# A minibinder against pyruvate synthase

An arginine on a target helix, lying close to a glutamate, gave this site a patch where opposite charges met. The site also included a glycine-rich loop and a second loop bearing two adjacent arginines. The target was pyruvate synthase from an unclassified Candidatus Bathyarchaeota organism, possibly a single domain of the enzyme.

Target sequence: MVDEIRLHGMGGQGVVACGELIAIAASYEDKFCRAFPMYGSARRGAPVLAFAQIGTKDEATRSMIYNPEYLLVLDPPMPEAMDVTQGLKERGVIIYNTTRTPDEAKAIFKKNIRRIGVVDATGIAVELIGRPIPNTVMLGTLAKTTGILKMESIFKAIDKRFPPKLAEPNKRAAQAGYDRATVKDYGK

Starting 85-residue minibinder: GLEELVEKIEEILEELAEIVKELKEEAEEEEKTSDDDSAEEEYIGFLFGYRTAVVNITIAIKDDDLAKELNEKFLELNPDYDELS

Co-folded model of the target and the binder:
Amino acid sequence: MVDEIRLHGMGGQGVVACGELIAIAASYEDKFCRAFPMYGSARRGAPVLAFAQIGTKDEATRSMIYNPEYLLVLDPPMPEAMDVTQGLKERGVIIYNTTRTPDEAKAIFKKNIRRIGVVDATGIAVELIGRPIPNTVMLGTLAKTTGILKMESIFKAIDKRFPPKLAEPNKRAAQAGYDRATVKDYGK
Amino acid sequence: GLEELVEKIEEILEELAEIVKELKEEAEEEEKTSDDDSAEEEYIGFLFGYRTAVVNITIAIKDDDLAKELNEKFLELNPDYDELS
């Protein structure tokens, strides 16, 4: 069984790198993992998609993930501009960078989801990293919302990906994404 | 050994980075002279495929210091990557 995550955002927000960090973190938990980009546009500043797969079985393809269980939405305005939920599994989970409440955010997606995690990831990134790049904050919120990765594994992934000077603020950002996220469950 | 293999991989990364540079120059020329995005698509596609291979290699390497060295080498050679990703 493979947990399938699709990541949505804009160029420069660390969407592809976020998928990479998910795969690296999963490897520290001795899980099967893959991450890969999808080419959504030929132009800089355009929508970017990435995919991550975590599991115990190597049957995943390198094709797009058409029916993800989890959506990680890094760009706050994107869900109002386009339908990022296409193919999301019934009762799926959304992790969304927004200052909105869970109920306000859920109303945008118009999908039967079982859980949403929201966090002002851009604001936290500016505060703790000094740049509006939400990806490591979103990893912390993913962990809180879904439990599919441990924070310790995310920290190890950040240490592998960044030099020490950049890794330390990014680990603080990921922890803040875990601590400050609001998660809401929705009944059947 | 593994250190020697990593050194050879880094030489390959340098060669691939030269291809990235050439593709980027072609994309910049296309932007000036055409409405076509074919060169930009090729540049982005190559860069991201190249990155994907490096990430998978760093996951496979059991020595974290060497894996980190390869990641740092990629980012040093391809300074546009973080902005585009």
């Amino acid at each position: 069984m493979v947990d399938e995550i699709r990541l949505h955002g804009m160029g420069g927000q660390g969407v592809v790198a976020c998928g990479e960090l998910i795969a690296i973190a999963a490897s520290y938990e001795d899980k099967f993992c893959r991450a890969f980009p999808m080419y959504g546009s030929a132009r800089r500043g355009a929508p970017v998609l990435a995919f991550a797969q975590i599991g115990t079985k190597d049957e995943a393809t390198r094709s797009m993930i058409y029916n993800p269980e989890y959506l990680l939405v890094l760009d706050p305005p994107m869900p109002e501009a386009m339908d990022v939920t296409q193919g999301l599994k019934e009762r799926g989970v959304i992790i969304y960078n927004t200052t909105r409440t869970p109920d306000e955010a859920k109303a945008i997606f118009k999908k039967n989801i079982r859980r949403i995690g929201v966090v002002d990831a851009t604001g936290i990134a500016v505060e703790l990293i000094g740049r509006p790049i939400p990806n490591t904050v979103m990893l912390g919120t993913l962990a809180k919302t879904t439990g599919i990765l441990k924070m310790e594994s995310i920290f190890k992934a950040i240490d592998k990906r960044f030099p020490p000077k950049l890794a330390e603020p990014n680990k603080r950002a990921a922890q803040a994404g875990y601590d400050r996220a609001t998660v809401k469950d929705y009944g059947k | 050994g593994l250190e020697e293999l990593v050194e050879k991989i880094e030489e390959i990364l340098e060669e691939l980075a030269e291809i990235v540079k050439e593709l980027k120059e072609e994309a910049e020329e296309e932007e000036k002279t055409s409405d076509d995005d074919s060169a930009e698509e090729e540049y982005i596609g190559f860069l991201f495929g190249y990155r994907t291979a490096v990430v998978n290699i760093t996951i496979a390497i059991k020595d974290d210091d060497l894996a980190k060295e390869l990641n740092e080498k990629f980012l040093e050679l391809n300074p546009d990557y973080d902005e585009l990703s």

All structures and binding outcomes here came from calculation, not experiment. Each design added mutations to the parent sequence, meaning the best binder up to that point. Residues belong to the binder unless identified as the target's.

## Tyrosine in place of both Ile59 and Ser85

This design was predicted to bind far more weakly than the starting sequence. Ile59 had rested against target Ala23, Ile24 and Cys33, while Ser85 had made a backbone hydrogen bond with target Val15. The mutant could not be placed reliably, perhaps because one or both rings were too bulky.

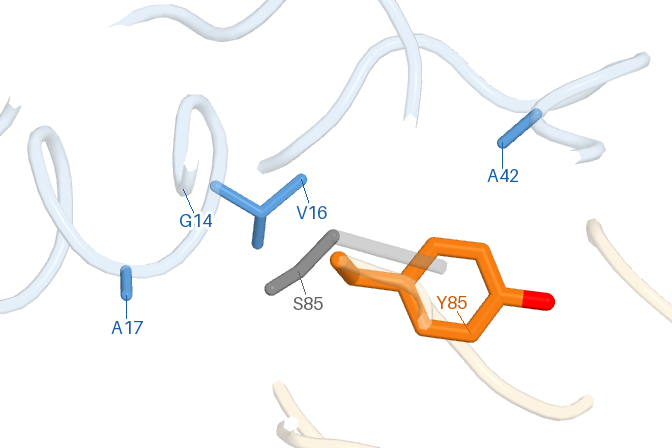
Tyrosine in place of Ser85, with the old side chain gray, the new one orange, and target Gly14, Val16, Ala17 and Ala42 blue. These views use one predicted model apiece and draw its polar contacts as dashes; the description keeps to bonds found in a majority of the models.

## Glutamate in place of Asp37, phenylalanine in place of Leu75

The calculation favored this pair, and both mutations entered the parent sequence. Asp37 had packed against target Arg43, whereas Glu37 only grazed target Ser41. Phe75 lay against target Arg161, as leucine had. Elsewhere, Ile59 reached target Ser27 and Glu83 lost its backbone hydrogen bond with target Gly12. These shifts did not clearly explain the gain.

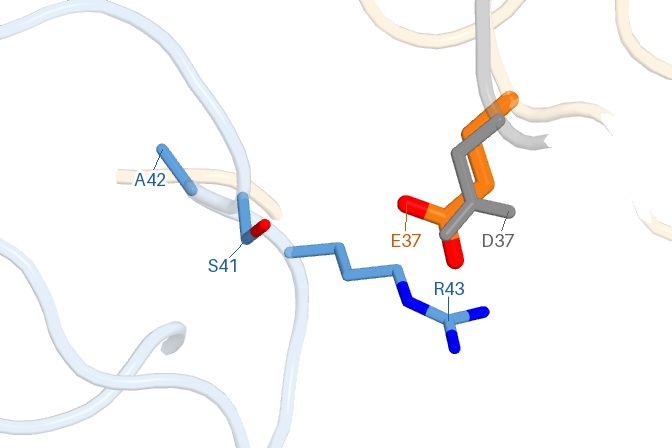
Glutamate in place of Asp37, with target Ser41, Ala42 and Arg43.

## Serine in place of Arg51

The modelled interface improved with this single mutation, which was carried forward. Arg51 had formed a salt bridge with target Glu20 but also sat near the positive charge of target Arg161. Serine hydrogen-bonded to both, probably relieving repulsion while still satisfying the two polar groups. Glu41 gained a salt bridge to target Arg43, although Asp82 lost one to target Arg161.

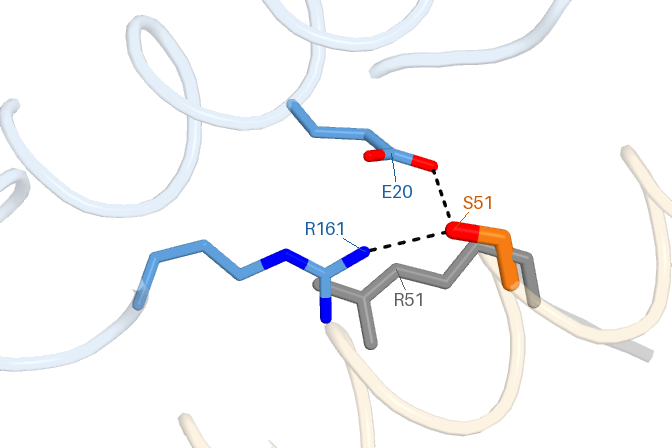
Serine in place of Arg51, with target Glu20 and Arg161.

## Glutamine in place of Glu41, aspartate in place of Asn71

This design came out behind in the prediction. Neutral Gln41 still touched target Ser41 but gave up the salt bridge to target Arg43. Asp71 formed salt bridges with target Lys160 and Arg161, replacing asparagine's hydrogen bonds to them. The new charge pairs apparently did not make up for the combined losses.

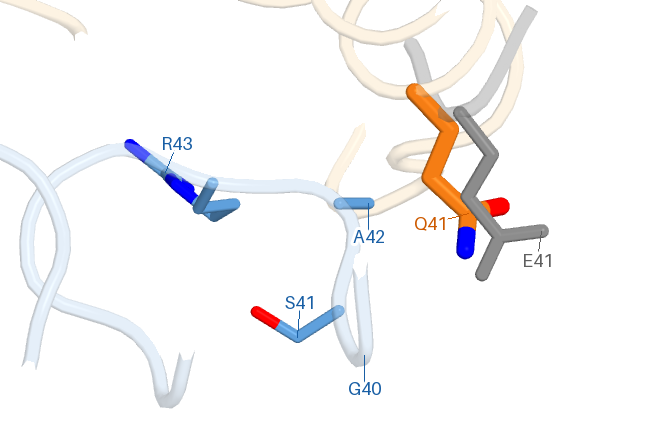
Glutamine in place of Glu41, with target Gly40, Ser41, Ala42 and Arg43.

## Valine in place of Ser85

Valine was strongly disfavored by the calculation. The terminal residue's backbone hydrogen bonds shifted from target Val15 and Val16 to target Gly14 and Val15. Nearby, Tyr81 came off target Ala17 and Glu83 lost its backbone bond to target Gly12, which was present in this parent. A branched, nonpolar side chain may have unsettled the tail along the glycine-rich loop.

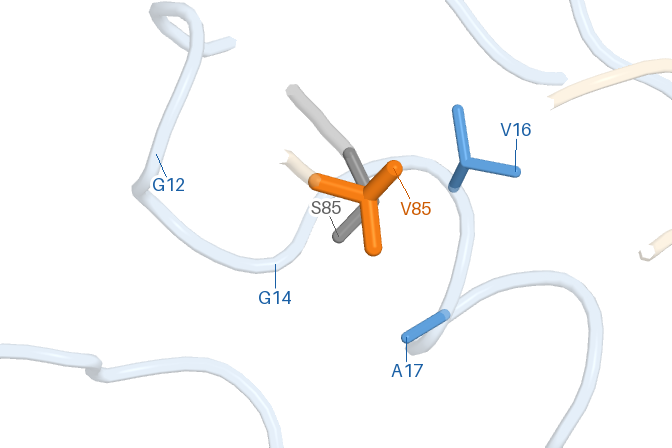
Valine in place of Ser85, with target Gly12, Gly14, Val16 and Ala17.

## Phenylalanine in place of Glu37, alanine in place of Phe75

Predicted binding was about unchanged, and the parent sequence stayed. Phe37 packed against target Arg43 without the salt bridge that Glu37 had by then formed. Ala75 lost the ring's contact with target Arg161. Neither lost interaction seemed essential, though opposing effects could have cancelled.

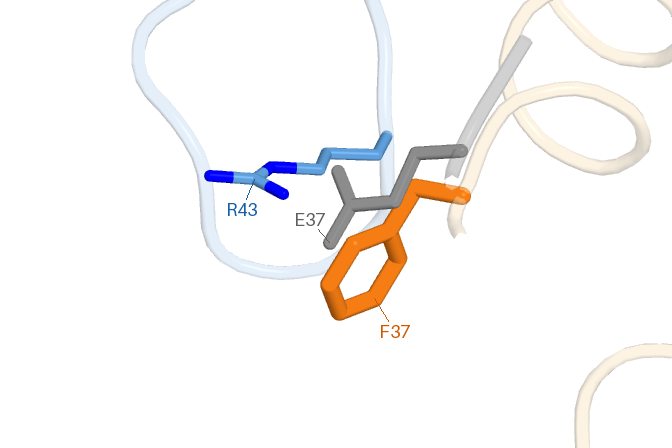
Phenylalanine in place of Glu37, with target Arg43.

## Phenylalanine in place of Asn71

This mutation was computed to be unfavorable. Asn71 had hydrogen-bonded to target Arg161 and to the backbone of target Lys160. The ring packed against both and against target Ile24, but could not supply those bonds, and Ser51 also lost its bond to target Arg161. Hydrogen bonding appeared to matter more here than added nonpolar surface.

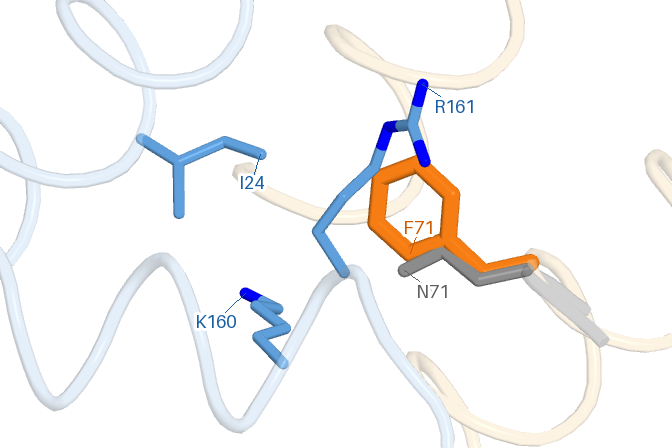
Phenylalanine in place of Asn71, with target Ile24, Lys160 and Arg161.

## Arginine in place of Ser51, glutamine in place of Lys68

With these mutations, the modelled interface deteriorated. Arg51 regained its salt bridge to target Glu20 but again put a positive charge beside target Arg161, where serine had made a hydrogen bond. Lys68 had leaned on target Lys160, while glutamine only brushed that region. Either change could have contributed.

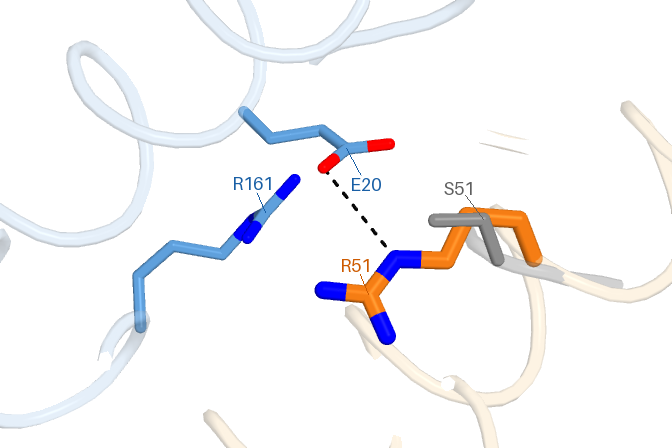
Arginine in place of Ser51, with target Glu20 and Arg161.

## Phenylalanine in place of Glu37, arginine in place of Ser51

The prediction put this design behind the parent sequence. Phe37 kept contact with target Arg43 but lost the salt bridge, and Arg51 again paired with target Glu20 close to target Arg161. Because Phe37 had been tolerated alongside Ala75, repulsion between the arginines was the likelier cause.

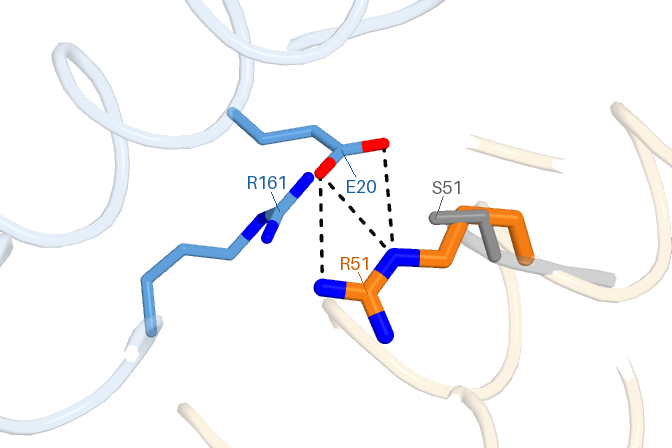
Arginine in place of Ser51, beside target Glu20 and Arg161.

## Isoleucine in place of Asp64, histidine in place of Leu84

Much weaker binding was predicted for this pair. Asp64 had only skimmed target Tyr28 and Lys160, whereas Leu84 had packed against target Arg44. The mutant had no dependable binding geometry, so its contacts could not show which mutation was responsible.

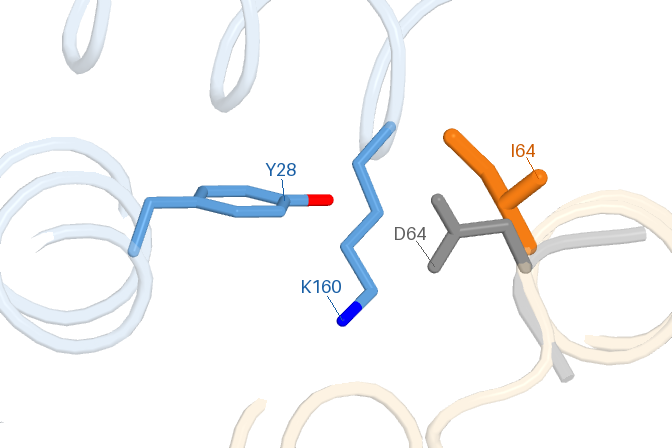
Isoleucine in place of Asp64, overlaid on the parent's pose, with target Tyr28 and Lys160.

## Aspartate in place of Phe75, asparagine in place of Leu84

This design fell far behind in the prediction. Polar groups replaced the nonpolar side chains that had lain against target Arg161 and Arg44, and no convincing complex emerged. The earlier tolerance of Ala75 suggested that losing Leu84 mattered, although a negative charge at position 75 could also have hurt.

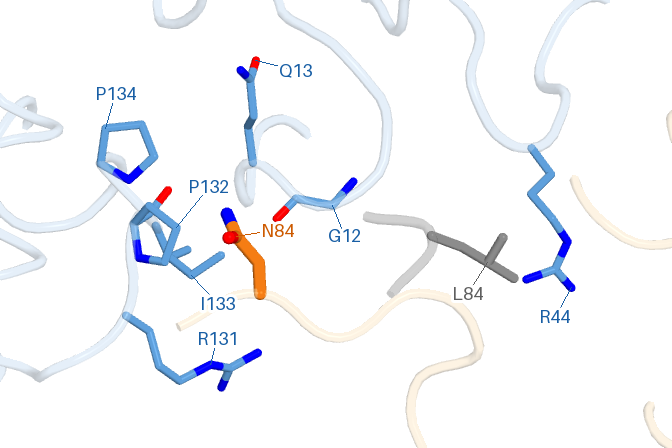
Asparagine in place of Leu84, overlaid on the parent's pose, with target Gly12, Gln13, Arg44, Arg131, Pro132, Ile133 and Pro134.

## Leucine in place of both Phe74 and Phe75

The calculation strongly disfavored the two leucines. Phe75 had packed against target Arg161 and Phe74 had scarcely reached it, yet the mutant's position on the target became uncertain. Leu75 had been accommodated in the starting design, so Phe74 may have supported the binder's own fold, an idea these contacts could not confirm.

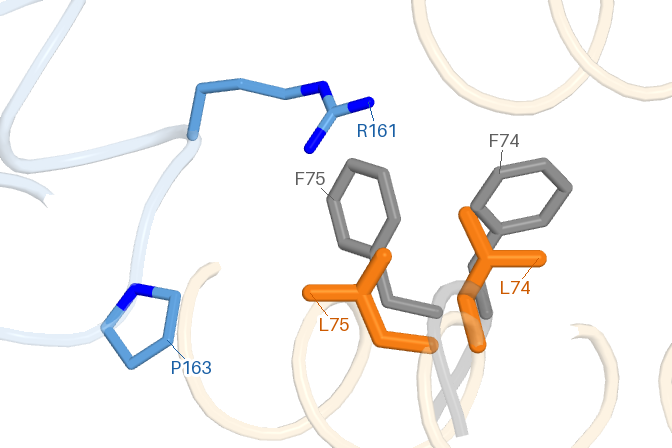
Leucine in place of Phe74 and Phe75, with target Arg161 and Pro163.

## Aspartate in place of Ser51, methionine in place of Asp64

Together these mutations were computed to be highly unfavorable. Asp51 traded serine's hydrogen bonds for a salt bridge to target Arg161, but brought negative charge near target Glu20, apparently mirroring arginine's problem. Met64 made fuller contact with target Lys160 than aspartate had, and its own effect could not be separated.

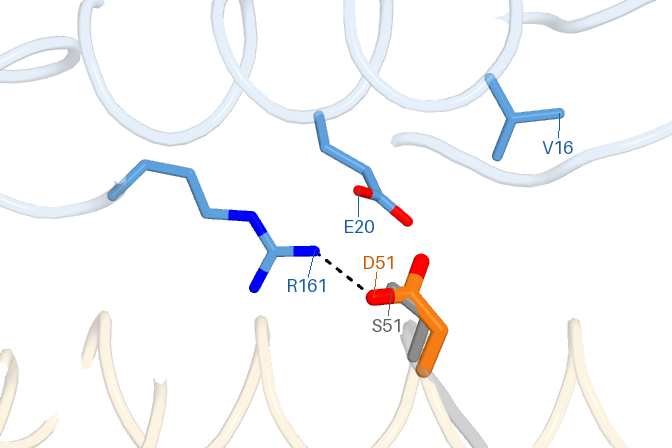
Aspartate in place of Ser51, with target Val16, Glu20 and Arg161.

## Isoleucine in place of Phe48

The modelled interface deteriorated sharply. Phe48 had spanned target Val16, Pro37 and Ala42, and isoleucine no longer reached the alanine. The tail also lost backbone hydrogen bonds to target Gly12 and Val16, suggesting that the ring helped seat the binder against both target loops.

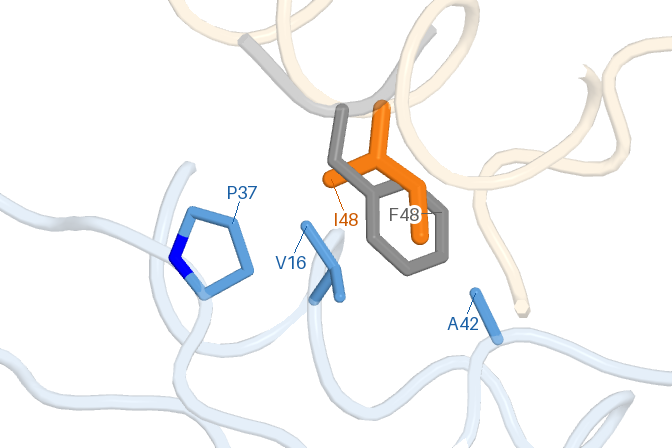
Isoleucine in place of Phe48, with target Val16, Pro37 and Ala42.

## Tyrosine in place of Phe48, isoleucine in place of Ser85

This design was predicted to bind far more weakly. Tyr48 kept target Val16 and Ala42 but lost target Pro37. Ile85 retained serine's backbone bonds and packed against target Val16, while Glu83 lost its bond to target Gly12. Both positions had been sensitive to single mutations, so neither could be blamed alone.

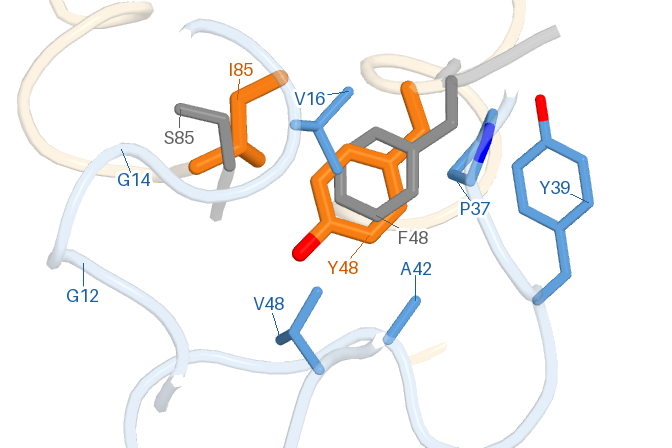
Isoleucine in place of Ser85 and tyrosine in place of Phe48, with target Gly12, Gly14, Val16, Pro37, Tyr39, Ala42 and Val48.

## Tyrosine in place of both Glu41 and Ile44

The two tyrosines were disfavored by the calculation. Tyr41 touched target Gly40 and Arg43 without glutamate's salt bridge, and Tyr44 covered target Ala42 and Arg43 as isoleucine had. Glu40 and Leu84 both lost interactions with target Arg44, so the larger rings may have disturbed the fit along this loop.

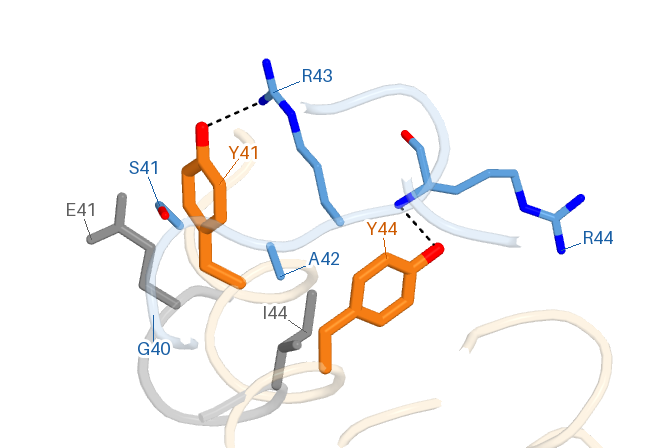
Tyrosine in place of Glu41 and Ile44, with target Gly40, Ser41, Ala42, Arg43 and Arg44.

## Aspartate in place of Asn56, asparagine in place of Ser85

This pair came out ahead in the prediction and was kept. Position 56 had no persistent target contact before or after. Serine had bonded through its backbone to target Val15 and Val16. Asn85 did so with target Gly14 and Val15, and its side chain added hydrogen bonds to the backbone of target Val15, Val16 and Ala17. These plausibly outweighed the loss of the salt bridge from Glu41 to target Arg43, although neither mutation was tested alone.

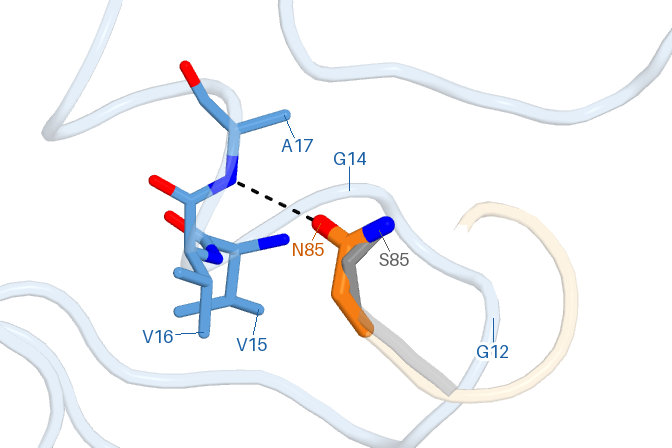
Asparagine in place of Ser85, with target Gly12, Gly14, Val15, Val16 and Ala17.

## The resulting binder

That last design was the best overall and was predicted to bind far more tightly than the start. It carried Glu37, Ser51, Asp56, Phe75 and Asn85.

Final sequence: GLEELVEKIEEILEELAEIVKELKEEAEEEEKTSDDESAEEEYIGFLFGYSTAVVDITIAIKDDDLAKELNEKFFELNPDYDELN

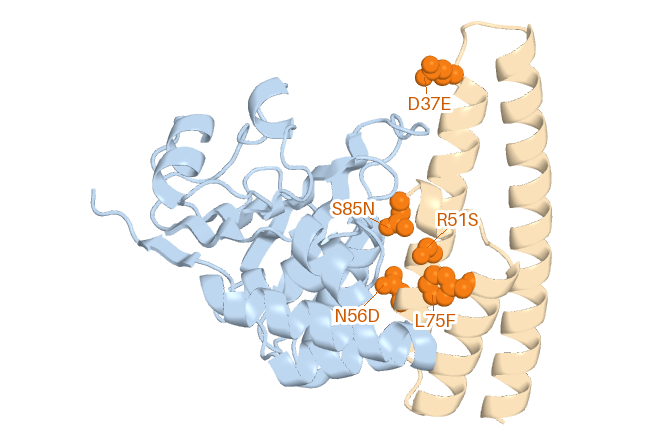
The whole final complex, with the target pale blue, the binder pale orange, and side chains that differ from the start as orange spheres.

## What the predictions favored

At target Glu20 and Arg161, the predictions favored neutral hydrogen-bonding partners: a small serine at position 51 to bridge the two, and asparagine at 71 to engage the arginine and the neighboring backbone. Nonpolar packing came from Phe48 across target Val16, Pro37 and Ala42, and from Val55 and Ile59 around target Ile24. Glu37, Glu40, Ile44 and Leu84 met target Arg43 and Arg44 with a mix of acidic and aliphatic groups. At the target's glycine-rich loop, the preferred tail ended in a compact polar residue able to bond to backbone.

The calculations argued against either charge at position 51, phenylalanine at 71, replacing Phe48, and branched nonpolar or aromatic residues at 85. Designs that replaced Ile59, Asp64, Phe74 or Leu84 also fell far behind in the prediction, but each carried a second mutation, so the case for keeping those residues was less certain.